Engineer: The target is Multiubiquitin, with this sequence: MSDIGIAEQDRQVRHRYKIIVNTRERTVEDRTLSFAQVVALAFPGAQGGDVVFTVTYHRAVGPQRDGNLSEGGTVTVKNGTIFDVTRTRRS

The starting binder is: SKEYRRLKQDYLDDMFGFGLRIVTKNAPGLSPKLQYGAAEYIEAKFKEFIERKEKKLGRDLTRAEMRDAFREFYAELRKNGKKYIRDFLAQQ

The predicted pose of the binder on its target:
């Protein structure tokens, strides 16, 4: 009665992207990730004010496949996109 | 064709991620840079594997053939992951 639908559900995985954040695999459903989203993946519960986050990326989608992700910026991801997030104290 | 290039790139991207799983499991002490490098090496070996099949067939792989190639390569990778990592490191 719904055997066609069951078989096809396994093949139609909704937009899930397996990315890498600080060498750890993460699955995200948004193709475009903001600075804040990437920081939250790397450091859940991150504290503001006294820390600075630096985000670099590699293997991204678009004309710039590698670069720095600044606050207010976004990155379009694919399977295998890498984010390297560092946390440093401001002073 | 554009569709084949996309299919092939999707499987290469997937192999990078699965390769990194193998690397982190078998060589957790490598630096992140070396772990990424080893995963890229594994992806390149899968690309070579695909391209040998393309050359032997004289055509692009079908979707089913690409899936089977991925499964075949990954099975060998799971069995021999440490060899791939050592081969990569020997070239550094």
């Amino acid at each position: 009665m719904s055997d066609i639908g069951i078989a096809e559900q396994d093949r139609q995985v909704r937009h899930r992207y397996k990315i890498i954040v600080n060498t750890r695999e993460r699955t995200v459903e948004d193709r475009t990730l903001s600075f804040a989203q990437v920081v939250a993946l790397a450091f859940p519960g991150a504290q503001g004010g006294d820390v600075v986050f630096t985000v670099t990326y590699h293997r991204a989608v678009g004309p710039q496949r590698d670069g720095n992700l600044s606050e207010g910026g976004t990155v379009t991801v694919k399977n295998g996109t890498i984010f390297d997030v560092t946390r440093t104290r401001r002073s | 064709s554009k569709e084949y290039r996309r299919l092939k790139q999707d499987y290469l991207d997937d192999m990078f991620g699965f390769g990194l799983r193998i690397v982190t499991k078998n060589a957790p002490g490598l630096s992140p840079k070396l772990q990424y490098g080893a995963a890229e090496y594994i992806e390149a070996k899968f690309k070579e594997f695909i391209e040998r099949k393309e050359k032997k067939l004289g055509r692009d792989l079908t979707r089913a053939e690409m899936r089977d190639a991925f499964r075949e390569f990954y099975a060998e990778l799971r069995k021999n992951g440490k060899k791939y990592i050592r081969d990569f490191l020997a070239q550094q």

Analyst: Every structure and outcome here, whether a gain, a loss or no change, is computed rather than measured.

Engineer: The first step is L to I at position 20, in binder helix 1, where the leucine rests against target I20. Should we expect the binder to improve?

Analyst: No, expect no meaningful change. The isoleucine meets the same target residue, so these equally sized hydrophobic side chains probably do the same job. The starting design remains the parent, the design we build on.

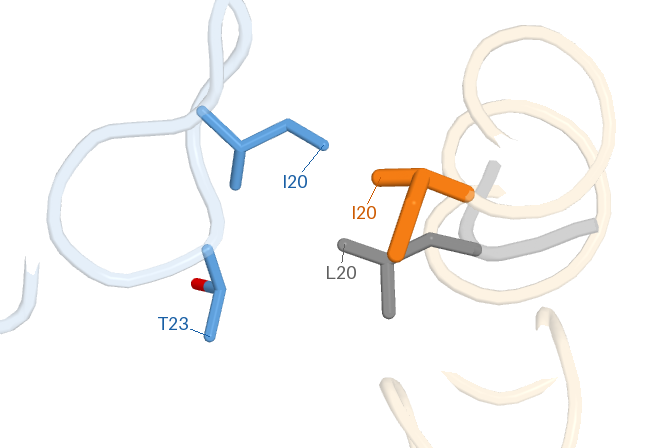
L to I at position 20 near target I20 and T23, with the old side chain gray, the new one orange and target residues blue. In every panel, a dashed line is a polar contact in that particular model; only those that persist from model to model count as bonds in the text.

Engineer: Binder Y36, in helix 2, touches target I20, T23 and I82, and hydrogen-bonds to D84 and the T23 backbone. Does Y to S at position 36 reduce predicted affinity?

Analyst: Yes, sharply, and no reliable binding pose emerges. Serine keeps a hydroxyl but is probably too short to reach those partners, and it has no ring to cover the isoleucines.

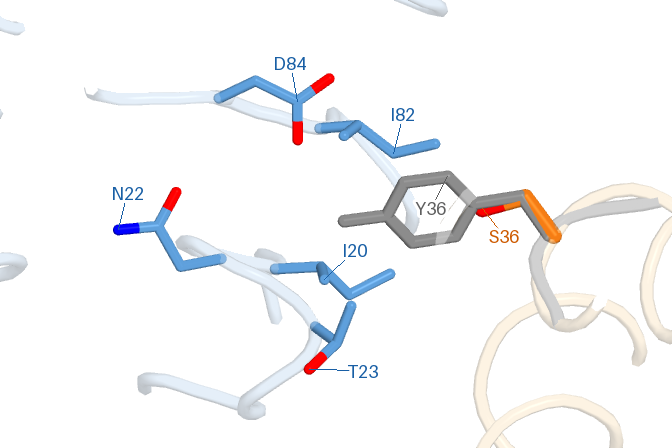
Y to S at position 36, overlaid on the parent's pose, with target I20, T23, I82 and D84.

Engineer: Binder R21, in helix 1, forms a salt bridge with target E25 but sits near the like-charged K18. Does R to A at position 21 leave binding unchanged?

Analyst: No, predicted binding falls steeply, and the binder's placement becomes uncertain. The salt bridge appears to be worth more than any relief from repulsion, so the arginine stays.

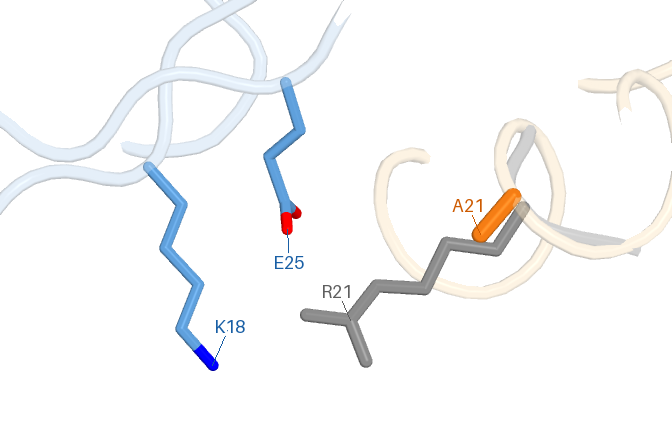
R to A at position 21, overlaid on the parent's pose, with target K18 and E25.

Engineer: Binder F16, in helix 1, nestles against target I20, R59, G80 and I82. How would you sort F to E at position 16: stronger binder, weaker binder or no change?

Analyst: A much weaker binder is predicted, with no dependable pose. Glutamate could in principle pair with target R59, but it likely puts a charge on a largely nonpolar patch while giving up the ring's packing.

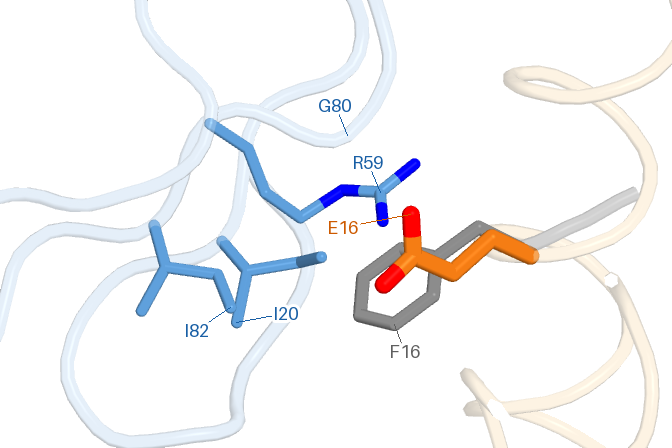
F to E at position 16, overlaid on the parent's pose, with target I20, R59, G80 and I82.

Engineer: Take Q to Y at position 9 together with Y to S at position 36. Binder Q9, in helix 1, grazes target K78, while binder Y36 spans the patch around target T23. Is this better, worse or the same as the parent?

Analyst: Far worse in the prediction, again without a trustworthy pose. The serine was already damaging alone. The added tyrosine does not rescue it, and its own effect is unknown.

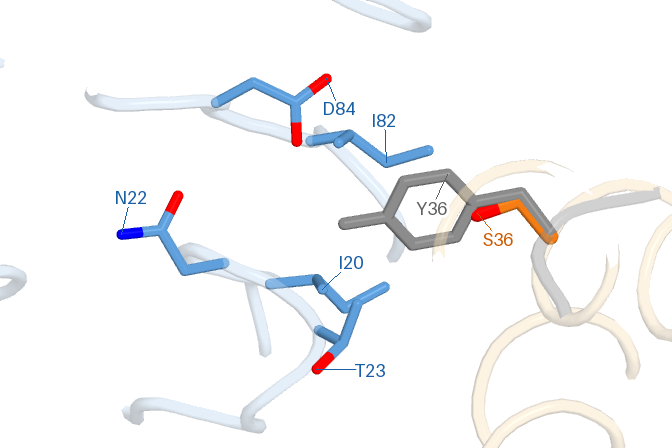
Y to S at position 36, overlaid on the parent's pose, with target I20, N22, T23, I82 and D84.

Engineer: Binder D13, in helix 1, forms salt bridges with target R59 and K78 and lies against K78 and N79. Is binding enhanced by D to R at position 13?

Analyst: No, it is predicted to be greatly diminished, and the complex is poorly defined. Reversing the charge probably turns two attractions into repulsions.

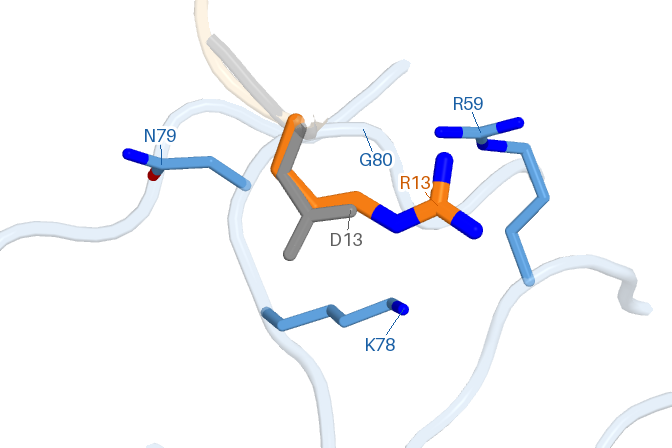
D to R at position 13, overlaid on the parent's pose, with target R59, K78, N79 and G80.

Engineer: Suppose we introduce D to E at position 13 and F to L at position 18. Binder D13 has those two salt bridges, while F18, on the same helix, has no consistent target contact. Should we expect improvement?

Analyst: No, expect a large decline, with no convincing pose. Glutamate keeps the charge, but its extra length may misplace the carboxylate. Alternatively, F18 may support the binder's own fold. This step cannot separate the two, and the starting design is still the parent.

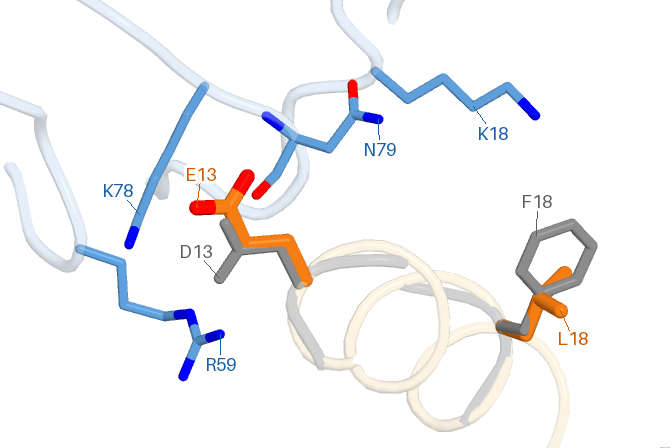
D to E at position 13 and F to L at position 18, overlaid on the parent's pose, with target K18, R59, K78 and N79.

Engineer: Binder L20 rests on target I20, and binder Q35, in helix 2, only brushes target T23. Does L to M at position 20 with Q to K at position 35 reduce affinity?

Analyst: No, it raises predicted affinity. The methionine reaches both target I20 and T23, and the lysine also settles against T23. Binder Y36 now leans on target D84 and leaves I20. The long, flexible side chains may enclose the threonine better, though neither can take the credit alone. Both mutations enter the parent.

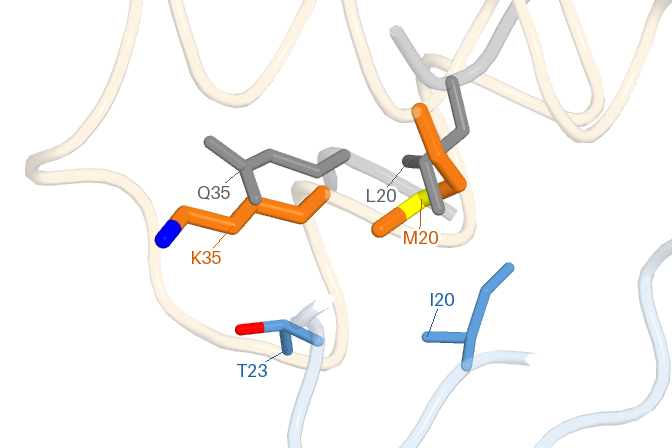
L to M at position 20 and Q to K at position 35, with target I20 and T23.

Engineer: Binder D14, in helix 1, hydrogen-bonds to target N79. Does D to L at position 14 leave binding unchanged?

Analyst: Yes, predicted binding is about the same. Leucine makes no lasting target contact, which suggests the hydrogen bond adds little, perhaps because water can replace it. The parent keeps D14.

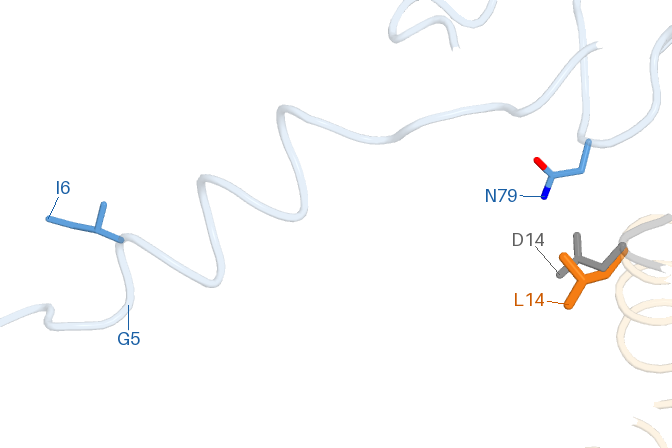
D to L at position 14, with target G5, I6 and N79.

Engineer: Binder D13 pairs with target R59 and K78, and binder K35 lies on target T23. Where does D to S at position 13 with K to L at position 35 belong: stronger, weaker or no change?

Analyst: Much weaker, as modelled. Leucine still contacts target T23, but serine only skims R59, K78, N79 and G80. The lost salt bridges are the likelier cause, although the leucine may contribute. Neither mutation is kept.

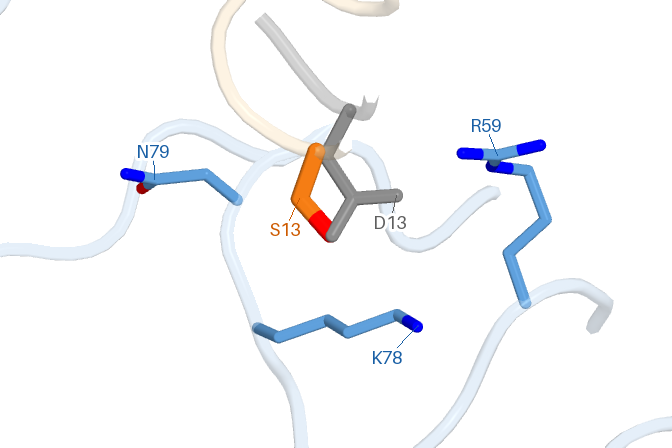
D to S at position 13, with target R59, K78 and N79.

Engineer: What about F to Y at position 16, whose ring sits among target I20, R59, G80 and I82? Is it better, worse or the same as the parent?

Analyst: Far worse by prediction, and the binder cannot be placed with confidence. Tyrosine adds only a hydroxyl, so the site may lack either the room or a hydrogen-bond partner for it.

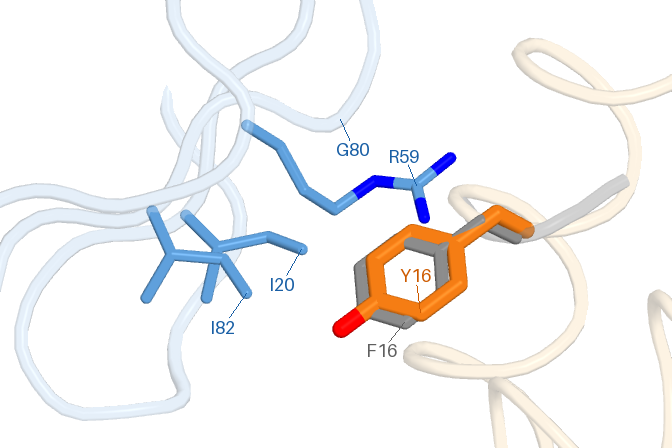
F to Y at position 16, with target I20, R59, G80 and I82.

Engineer: Binder T24, in helix 1, makes only glancing contact with target T23. Is binding enhanced by T to N at position 24?

Analyst: Yes, an enhancement is predicted. Asparagine hydrogen-bonds to the backbone of target T23. Its amide extends farther than threonine's hydroxyl, which probably lets it close the gap. N24 joins M20 and K35 in the parent.

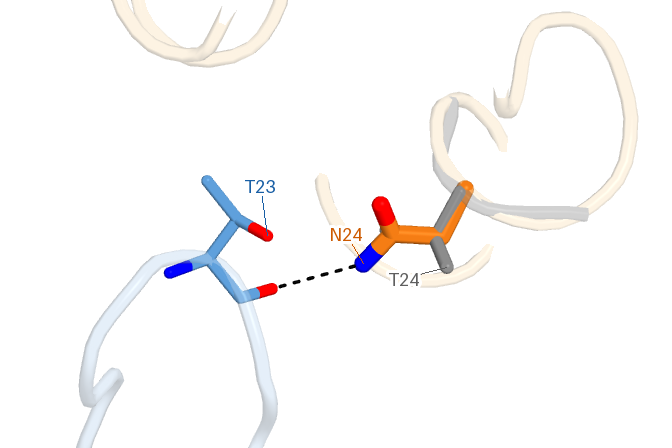
T to N at position 24, with target T23.

Engineer: Now consider F to H at position 16 with Y to W at position 36. The phenylalanine covers target I20, R59, G80 and I82. The tyrosine touches target T23, I82 and D84, hydrogen-bonding to D84 and the T23 backbone. Should we expect improvement?

Analyst: No, expect a steep decline and an unresolved pose. Histidine is smaller and more polar than phenylalanine, while tryptophan is bulkier than tyrosine and lacks its hydroxyl. Either could be responsible, but simply keeping both positions aromatic seems insufficient.

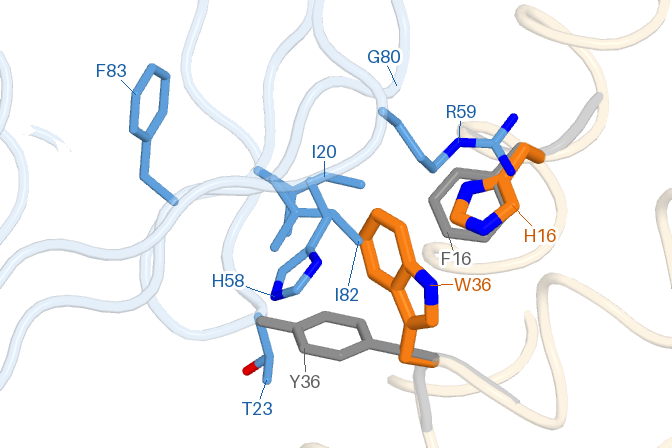
F to H at position 16 and Y to W at position 36, overlaid on the parent's pose, with target residues including I20, T23, R59 and I82.

Engineer: Binder Y36 has those same contacts, and E40, a turn along helix 2, just reaches target R59. Does Y to L at position 36 with E to D at position 40 reduce affinity?

Analyst: Yes, computed affinity drops heavily, with no reliable pose. A leucine side chain cannot make the tyrosine's hydrogen bonds, a plausible cause, but the shorter acid could also matter. The parent stays as it is.

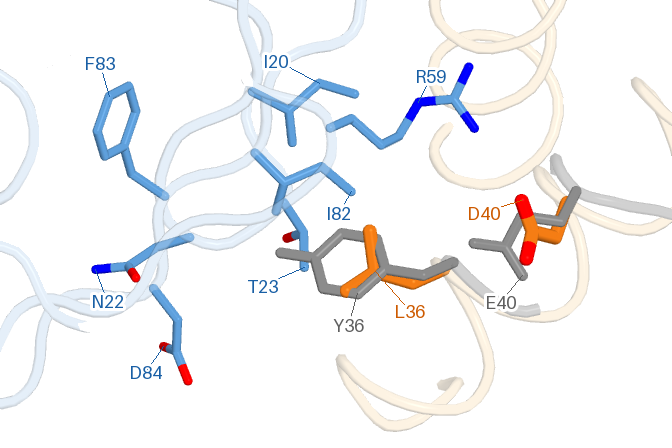
Y to L at position 36 and E to D at position 40, with target residues including T23, R59, I82 and D84.

Engineer: Does D to Y at position 13 leave binding unchanged? The aspartate still bridges target R59 and K78 and touches N79.

Analyst: No, predicted binding goes far down. Tyrosine lies against target K78 and N79 but forms neither salt bridge, and binder F16 loses touch with target I20. Packing apparently cannot replace a well-placed negative charge, so D13 stays.

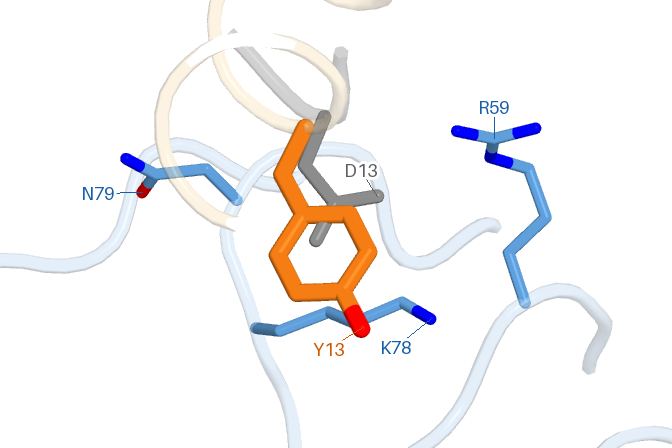
D to Y at position 13, with target R59, K78 and N79.

Engineer: Binder G17, in helix 1, has no persistent contact with the target. Would you sort G to V at position 17 as stronger, weaker or no change?

Analyst: Stronger, by prediction. Valine fits against target K18 and N79. Elsewhere, binder E40 gains a salt bridge with target R59, while binder F16 loses contact with target I20. Valine probably fills space that glycine leaves empty, and replacing a flexible glycine may also steady the helix. V17 is carried into the parent.

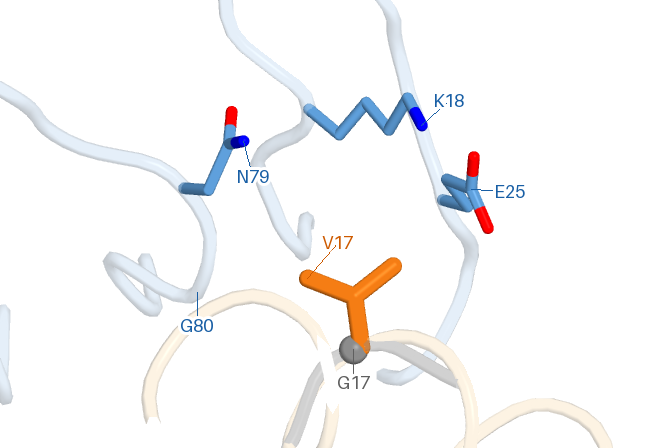
G to V at position 17, with target K18, E25, N79 and G80.

Engineer: That valine touches target K18 and N79, and binder K35 touches target T23. Is binding enhanced by V to S at position 17 with K to H at position 35?

Analyst: No, expect it to be greatly diminished. Serine hydrogen-bonds to the backbone of target G80, and histidine still meets T23. Binder F16 regains target I20, but binder E40 loses its salt bridge. The new hydrogen bond may be a poor trade for valine's packing, though the histidine cannot be ruled out. Neither mutation is kept.

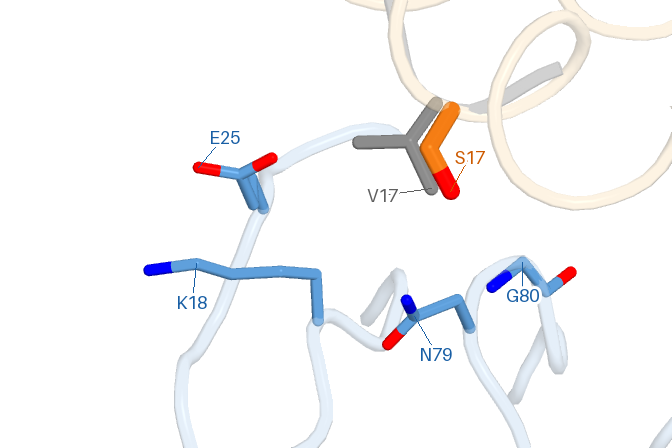
V to S at position 17, with target K18, E25, N79 and G80.

Engineer: Binder K25, in helix 1, makes no regular target contact. Is K to E at position 25 better, worse or the same as the parent?

Analyst: About the same in the prediction. Glutamate does not engage the target either, which likely explains why the charge reversal is tolerated. The parent retains K25.

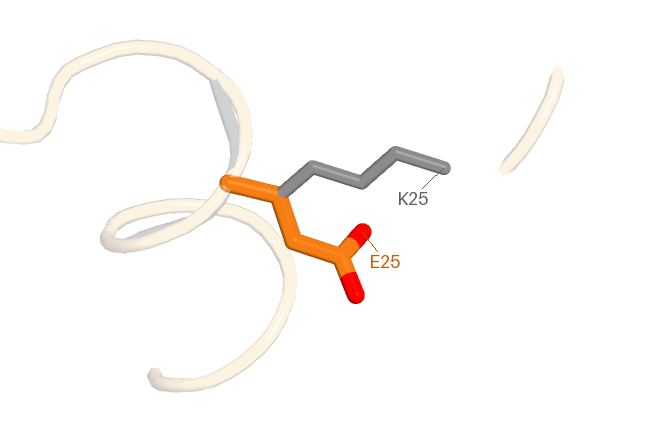
K to E at position 25, with the parent overlaid on the variant's pose and no target residue close enough to draw.

Engineer: Which design ranks best overall?

Analyst: The one combining G to V at position 17, L to M at position 20, T to N at position 24 and Q to K at position 35. It is predicted to bind far better than the start, with a confidently modelled interface.

Its sequence is: SKEYRRLKQDYLDDMFVFGMRIVNKNAPGLSPKLKYGAAEYIEAKFKEFIERKEKKLGRDLTRAEMRDAFREFYAELRKNGKKYIRDFLAQQ

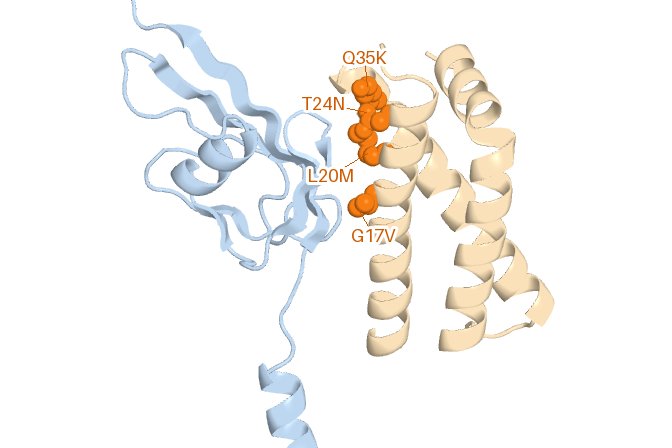
The whole final complex, with the target pale blue, the binder pale orange and side chains that differ from the start as orange spheres.

Engineer: What does this target want from a binder?

Analyst: The predictions favor four anchors on the binder. D13 sets a short acid between target R59 and K78. F16 lays a nonpolar ring against target R59, G80 and I82. R21 supplies a positive charge for target E25. Y36 combines ring packing with hydrogen bonds to target D84 and the T23 backbone.

Around these, they favor a compact hydrophobic side chain at binder position 17, an amide at 24 that reaches the target backbone, and methionine at 20 paired with lysine at 35 around target T23. Binder E40 and E43 also pair with target R59, though their individual worth is untested. Binder positions 14 and 25 each tolerate the one mutation tried.

The predictions argue against removing or reversing the anchoring charges, adding polarity at binder position 16, or giving up the tyrosine at 36. At the anchors, even a close chemical relative can be costly.